# Mutating a minibinder against Spore-associated protein A

The target is Spore-associated protein A from Actinomycetes.

Target sequence: MRIGRKAASIALALGLGAGGVLGTAAPAAAATYGGECGSGYGVVNSAPIGSLGTVFLTYNNSNGNNCAVAKRNSAGSAVLIEVGLSIYPEGNHWDAYEGDYFTSYAGPVYLNAAGRCVSWMGRISGTEGGDRGTNCG

Starting binder sequence: NFIEDLREVLEEGEPKDQEEAAKVRIAFIFDRYGNSGAIEFLRLNSSSLKKLGYSLEEVRKMSREELREIIERILERREERSAQ

Computed backbone of the complex, before any changes:
Amino acid sequence: MRIGRKAASIALALGLGAGGVLGTAAPAAAATYGGECGSGYGVVNSAPIGSLGTVFLTYNNSNGNNCAVAKRNSAGSAVLIEVGLSIYPEGNHWDAYEGDYFTSYAGPVYLNAAGRCVSWMGRISGTEGGDRGTNCG
Amino acid sequence: NFIEDLREVLEEGEPKDQEEAAKVRIAFIFDRYGNSGAIEFLRLNSSSLKKLGYSLEEVRKMSREELREIIERILERREERSAQ
Repeated sequence: MRIGRKAASIALALGLGAGGVLGTAAPAAAATYGGECGSGYGVVNSAPIGSLGTVFLTYNNSNGNNCAVAKRNSAGSAVLIEVGLSIYPEGNHWDAYEGDYFTSYAGPVYLNAAGRCVSWMGRISGTEGGDRGTNCG
Repeated sequence: NFIEDLREVLEEGEPKDQEEAAKVRIAFIFDRYGNSGAIEFLRLNSSSLKKLGYSLEEVRKMSREELREIIERILERREERSAQ
């Protein structure tokens, strides 16, 4: 490459640097499971809730319970967060559920579904994530 | 159904803080559904109910006032989590 020129590219970038001040902040990191279900529960699945958060499905081998938590990528002013857990097929209901205005997460909610498939969802401000009929062991 | 109706009421109310949200939930449960709504709420929140030392069988026998007190304690715990 000749020329430095980049010097020109550099200078233009500095001009864009003024515009680059308007560059967006990095997106918030995806939520991570923080042990909200308590001792003995380990994550066995997760799904995004759009770009807003993650719903985690956990399981405790000692008691056969599943637990679910729906968690925002970033805490903030309270928004409606919902988490639901059912033995598949769930039909038109949830066997365990929590929904409220939370700053960070909804749940934990618990259901004994050992040996059966589960449906699980998280919902943040109307955006839903999760899966149906998984983790059937 | 109960969950869909509760969601709709909360979204329509657009509560600005946890105290307002709690008022909306209490009114919805007791004014619209009565004791059967309270039992359904507690069934959906059975882990929180168990942590308070109650079973579903016990709460099915309770008065409206007793059910309200238990539900208020569960909602108070949610407010603490939201305040984080």

Nothing here rests on measurement: every structure and every effect on binding is predicted.

## Design 1: L10→D

Carrying L10→D, the binder is predicted to form a far weaker interaction with the target than the starting design, which remains the current lead. Binder L10, in helix 1, lies against target Y101. The variant has no reliable binding geometry, but a likely cause is that a short, charged aspartate replaces leucine poorly beside an aromatic ring.

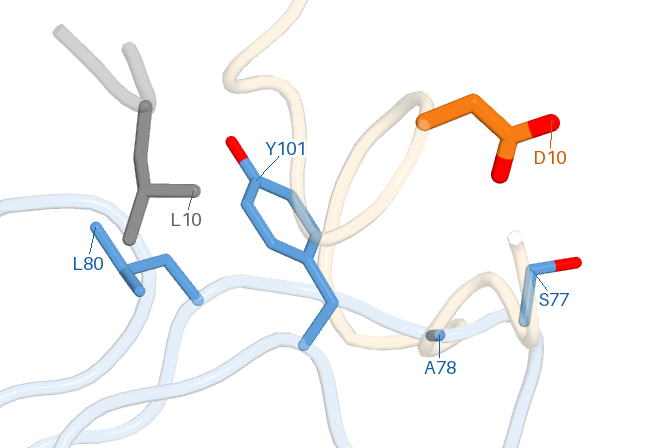
L10→D laid onto the earlier design's pose near target S77, A78, L80 and Y101, with the old side chain gray, the new one orange and target residues blue. Each close-up shows one of several predicted models, with close polar atoms joined by dashes; the description keeps to bonds found in a majority of the models.

## Design 2: R81→N

Consider R81→N, which worsens predicted binding relative to the current lead and is dropped. Binder R81, in helix 5, forms a salt bridge with target E98, rests against F102 and Y105, and hydrogen-bonds to the backbone of G107. Asparagine's contacts are uncertain, but it probably lacks both the charge and the reach for this role.

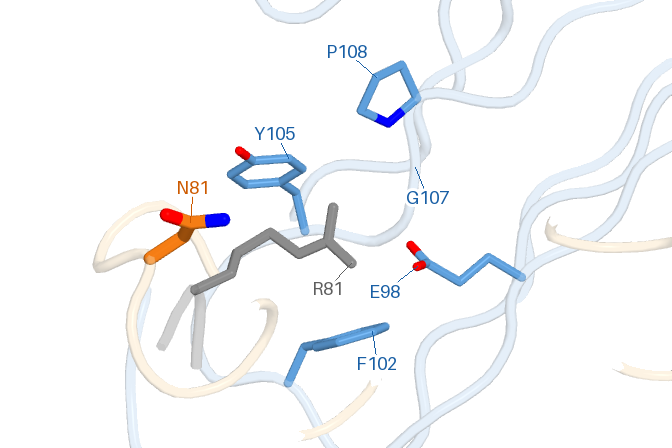
R81→N with target E98, F102, Y105, G107 and P108.

## Design 3: Q84→K

According to the prediction, the Q84→K variant binds about as well as the current lead, which is retained. The binder's last residue, Q84, only grazes target T103, and lysine finds no lasting partner. A side chain so loosely engaged presumably contributes little either way.

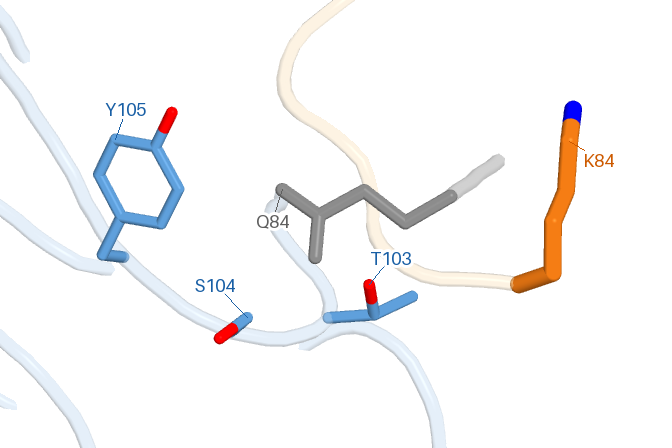
Q84→K with target T103, S104 and Y105.

## Design 4: P15→N/R81→N

Given P15→N/R81→N, predicted binding drops far below that of the current lead, and neither mutation is kept. Binder P15, in a loop, sits against target Y101, while binder R81 pairs with target E98. The new complex is uncertain. Because the loss exceeds that from R81→N alone, proline probably contributes too, through its ring contact or by stiffening the loop.

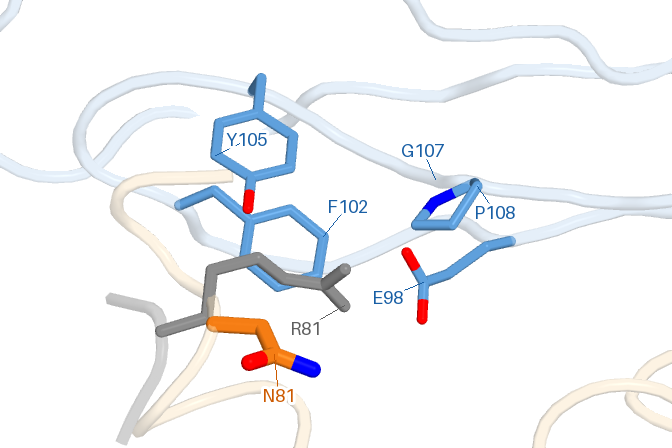
R81→N laid onto the earlier design's pose, with target E98, F102, Y105, G107 and P108.

## Design 5: R7→E/L10→I

Once R7→E/L10→I is made, the binder is expected to grip the target far more loosely than the current lead does, so the pair is discarded. In helix 1, binder R7 forms a salt bridge with target E82, close to target R123, and binder L10 meets target Y101. The variant cannot be placed reliably. Glutamate may repel target E82, and isoleucine may fit differently, but the effects cannot be separated.

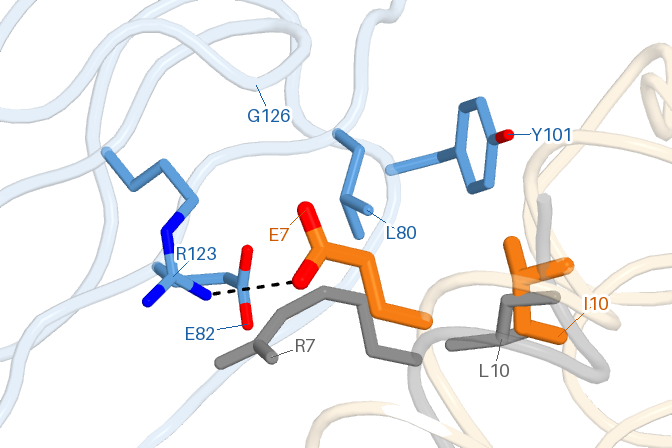
R7→E/L10→I with target L80, E82, Y101, R123 and G126.

## Design 6: R43→H

With R43→H, the binder's modelled interaction is much weaker than that of the current lead, and arginine stays. Binder R43, in helix 3, hydrogen-bonds to the backbone of target W94. No dependable structure shows what histidine does, though it may be too short to reach that backbone.

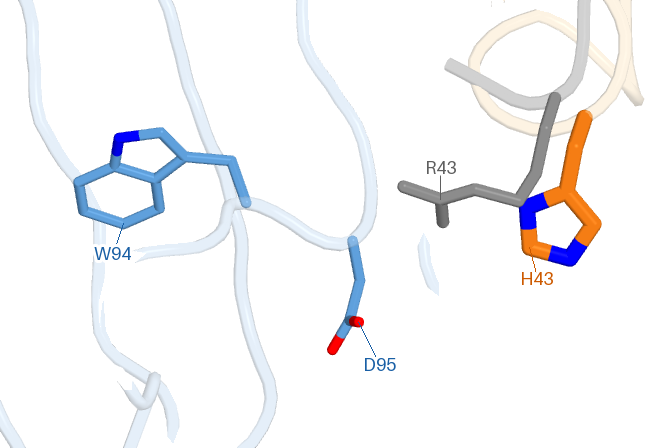
R43→H with target W94 and D95.

## Design 7: E11→S/Q18→F

Consider E11→S/Q18→F, which greatly worsens computed binding and leaves the current lead in place. Binder E11, in helix 1, contacts target L80. Binder Q18, in helix 2, lies against target Y101 and hydrogen-bonds to its backbone. Serine offers less surface, and a phenylalanine side chain cannot make that hydrogen bond. With the new contacts unresolved, either mutation or both could be responsible.

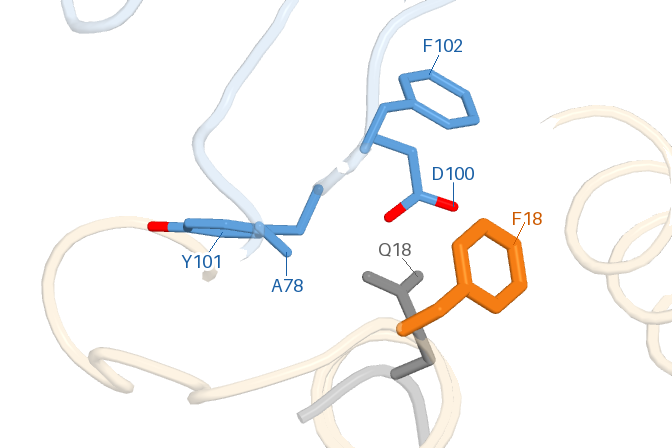
Q18→F with target A78, D100, Y101 and F102.

## Design 8: N1→V

The N1→V variant is predicted to bind worse than the current lead and is set aside. The binder's first residue, N1, hydrogen-bonds to the backbone of target N92. Valine has no polar side-chain group, which may explain the loss, although the variant's placement is unclear.

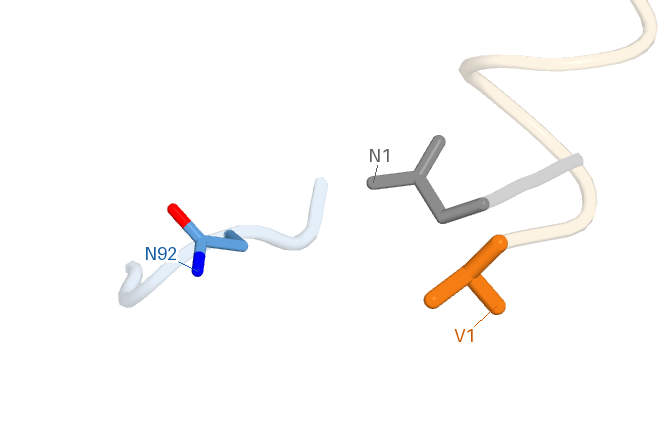
N1→V with target N92.

## Design 9: A21→M

Modelled binding, given A21→M, falls steeply from that of the current lead, so alanine stays. Binder A21, in helix 2, sits against target Y101. A gap that suits a methyl group may be too tight for methionine, but no trustworthy complex emerges to confirm such crowding.

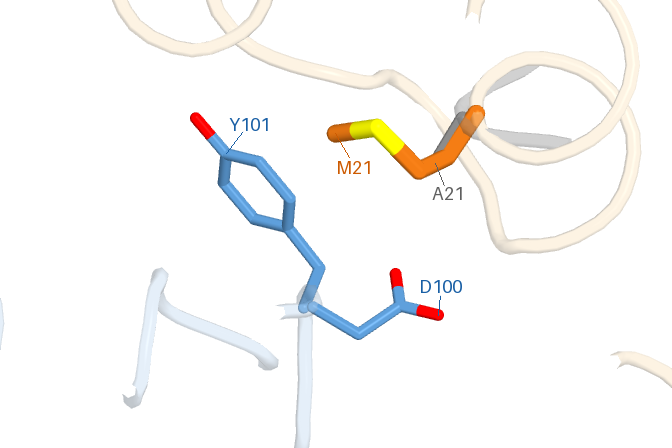
A21→M laid onto the earlier design's pose, with target D100 and Y101.

## Design 10: L10→F/R78→T

Once L10→F/R78→T is made, the predicted grip is far looser than the current lead's, and the pair is dropped. Binder L10 contacts target Y101. Binder R78, in helix 5, forms salt bridges with target E98 and D100, touches F102 and hydrogen-bonds to the G99 backbone. Threonine cannot supply that charge, and phenylalanine may crowd target Y101. The new geometry is uncertain, and neither mutation can be blamed alone.

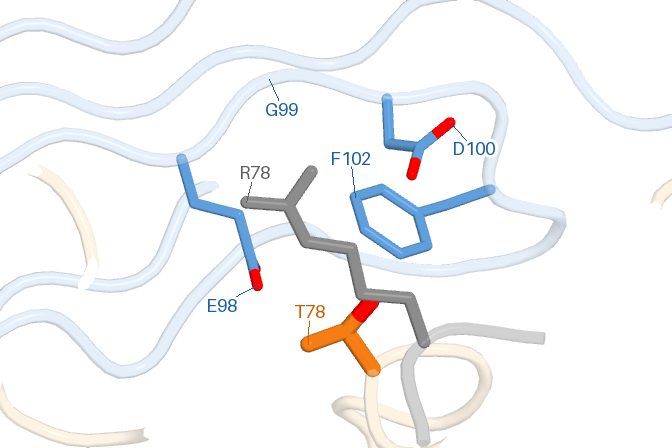
R78→T laid onto the earlier design's pose, with target E98, G99, D100 and F102.

## Design 11: R43→Y

Carrying R43→Y, the binder forms a far weaker predicted interaction than the current lead, which is kept. The mutation removes the arginine that bonds to the backbone of target W94, and no clear binding arrangement remains. Since histidine also fares badly, the site seems to prefer a long, flexible, positive side chain to a ring.

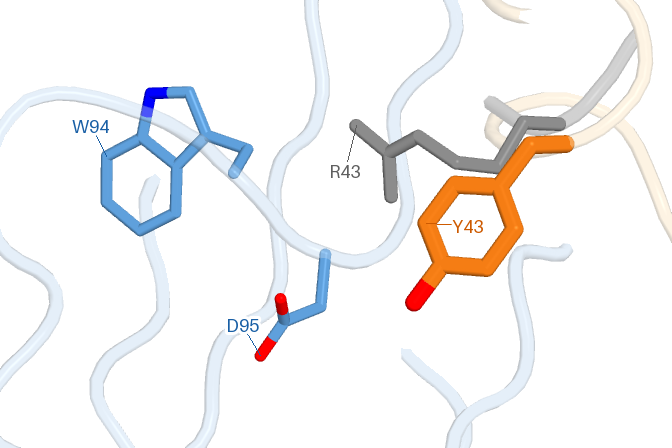
R43→Y with target W94 and D95.

## Design 12: L10→A/L44→Q

Consider L10→A/L44→Q, which sharply worsens predicted binding against the current lead and is not kept. Binder L10 rests on target Y101, while binder L44, in helix 3, rests on target Y97 and shares a backbone hydrogen bond with it. The new contacts are unknown. Both mutations reduce hydrophobic surface beside a tyrosine, so either could be costly.

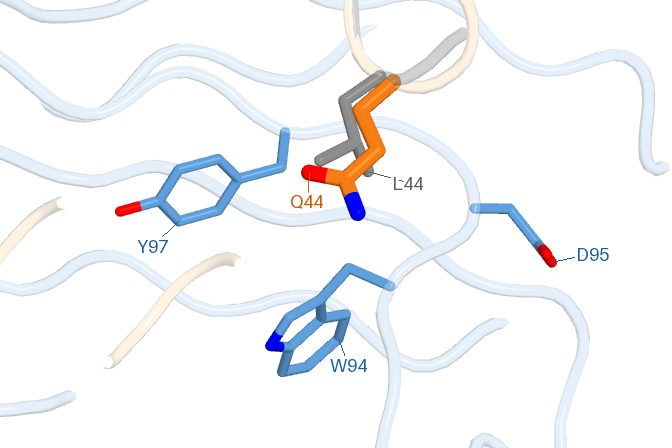
L44→Q laid onto the earlier design's pose, with target W94, D95 and Y97.

## Design 13: L44→A

According to the prediction, the L44→A variant binds far worse than the current lead, so leucine stays. Alanine could in principle keep the backbone hydrogen bond to target Y97, yet the variant finds no convincing fit. The bulk of leucine against the tyrosine probably matters in its own right.

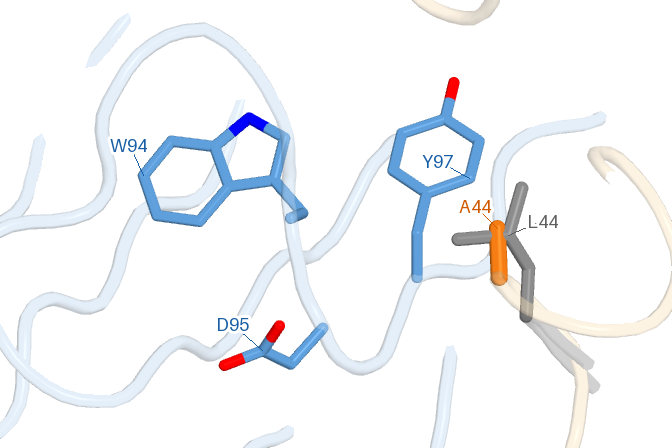
L44→A with target W94, D95 and Y97.

## Design 14: N1→L

Given N1→L, computed binding drops far below that of the current lead, and the mutation is discarded. Like valine, leucine cannot offer a side-chain hydrogen bond to the backbone of target N92. Neither variant has a reliable structure, so contacts do not explain why leucine costs more.

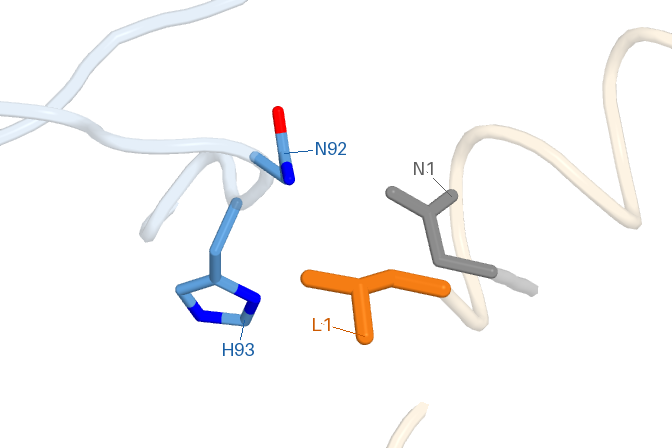
N1→L with target N92 and H93.

## Design 15: R25→Q

Once R25→Q is made, the binder is predicted to grip the target far more tightly than the current lead does, and this design takes its place. Binder R25, in helix 2, forms a salt bridge with target D100. Glutamine makes a hydrogen bond there instead, and binder Q18 now also touches and hydrogen-bonds to D100.

A salt bridge is not automatically the best option. Target D100 already has a positive partner in binder R78, so a smaller, neutral donor may relieve crowding of like charges and make room for binder Q18.

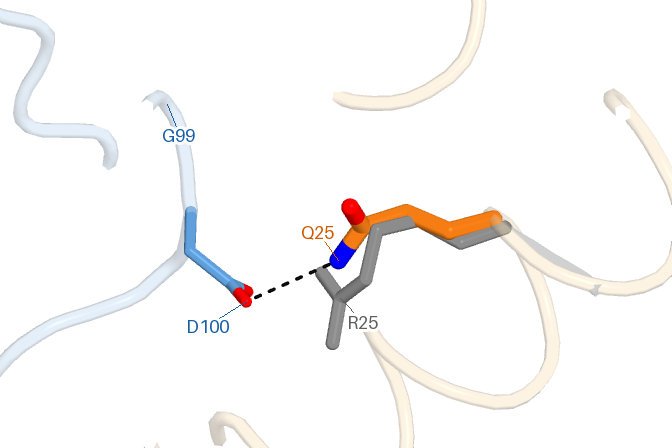
R25→Q with target G99 and D100.

## Design 16: L44→M

Carrying L44→M, the binder forms a weaker modelled interaction than the current lead, which keeps R25→Q alone. In that lead, binder L44 contacts target W94 and Y97 and shares a backbone hydrogen bond with Y97. Methionine retains only the packing against Y97, suggesting that leucine's branched shape matters as well as its hydrophobicity.

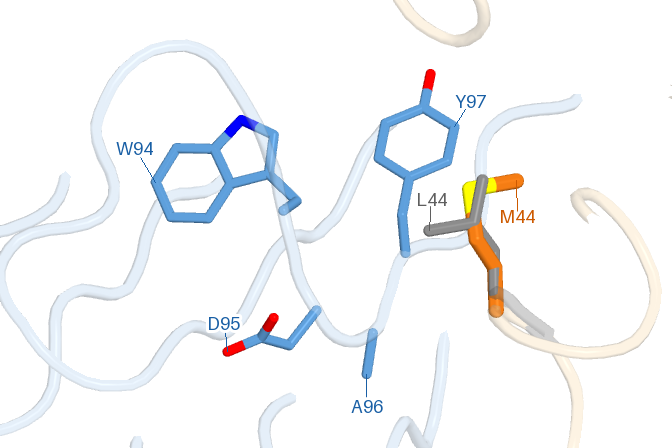
L44→M with target W94, D95, A96 and Y97.

## Design 17: I3→L/S82→A

Consider I3→L/S82→A, which improves predicted binding and joins R25→Q in the current lead. In helix 1, binder I3 contacts target W94 and Y97, whereas leucine meets only Y97. In helix 5, binder S82 hydrogen-bonds with target Y101 and T103, whereas alanine merely brushes target A78, Y101, F102 and T103.

Elsewhere, binder Q18 gains contact with target Y101, and binder S47 and R81 gain hydrogen bonds to the backbones of target Y110 and T103, respectively. Binder N1 and L10 lose their hydrogen bonds to target N92 and Y101, and binder E11 leaves target L80. The interface may settle more favorably overall, but these mixed changes do not clearly explain the gain, and neither mutation can claim it alone.

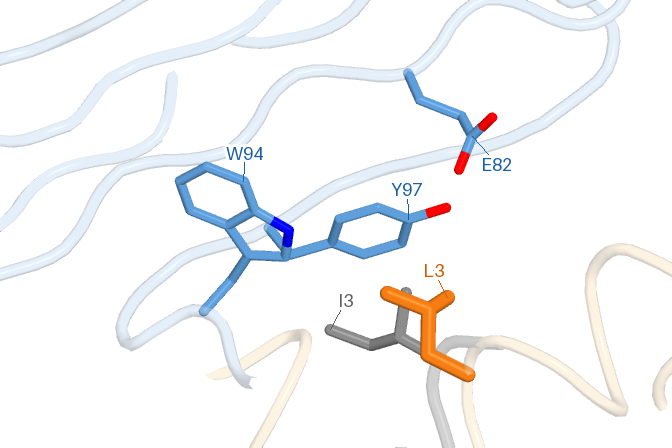
I3→L with target E82, W94 and Y97.

## Design 18: L3→V

According to the prediction, the L3→V variant binds better than the current lead and replaces it. Binder L3 touches only target Y97, while valine touches W94 as well. Binder N1 and L10 recover their hydrogen bonds to target N92 and Y101, and L10 gains contact with target L80.

In exchange, binder Q18 leaves target Y101, and binder S47 and R78 lose hydrogen bonds to the backbones of target Y110 and G99. Valine, like isoleucine, branches close to the backbone, and its compact shape may seat helix 1 better against the aromatic pair.

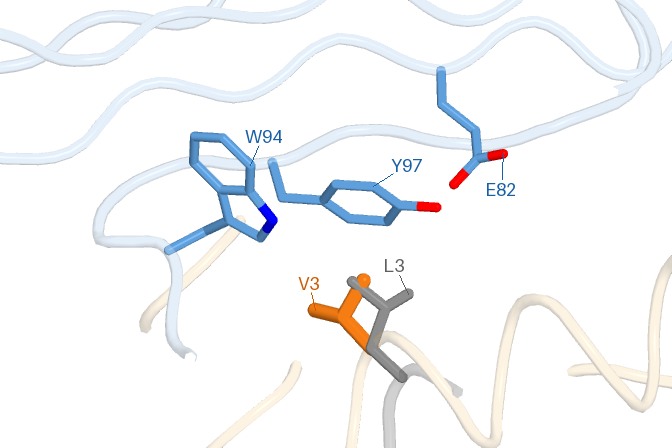
L3→V with target E82, W94 and Y97.

## The final design: I3→V/R25→Q/S82→A

The best design overall carries I3→V/R25→Q/S82→A. It is predicted to bind far better than the starting design, and its interface is modelled with confidence.

Final binder sequence: NFVEDLREVLEEGEPKDQEEAAKVQIAFIFDRYGNSGAIEFLRLNSSSLKKLGYSLEEVRKMSREELREIIERILERREERAAQ

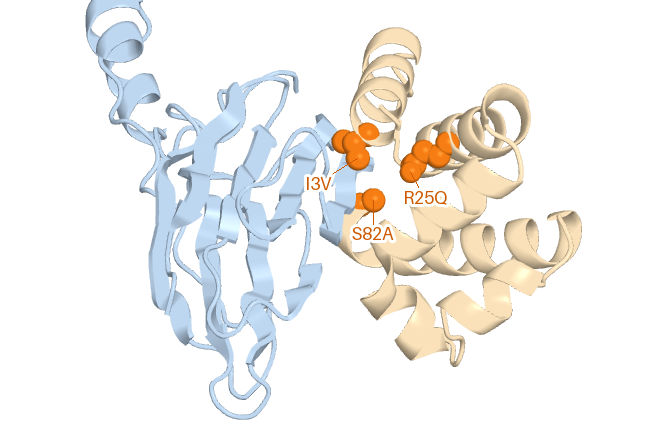
The whole final complex, with the target pale blue, the binder pale orange and the side chains that differ from the start as orange spheres.

## What the predictions favor against this target

The predictions favor closely fitted nonpolar side chains against the target's aromatic residues. Target W94 and Y97 are best served by valine at binder position 3 and leucine at 44, where alanine and methionine both fall short. Target Y101 is met by binder L10 and P15. Aspartate at position 10 is disfavored, as is enlarging nearby binder A21 to methionine.

The target's acidic residues favor arginine at particular places: binder R7 for target E82, R43 for target D95 and the W94 backbone, R78 for target E98 and D100, and R81 for target E98. Single mutations support binder R43 and R81, whereas the case for R7 and R78 rests on contacts and paired mutations. At binder position 25, neutral glutamine is strongly preferred to arginine, and it joins Q18 in hydrogen-bonding to target D100.

At the binder's ends, position 1 favors asparagine over valine or leucine, position 82 accommodates alanine, and position 84 accepts glutamine or lysine. The main changes to avoid are rings at position 43, a short neutral residue at 81, and trimming or adding polarity to the leucines that cover the target's tyrosines.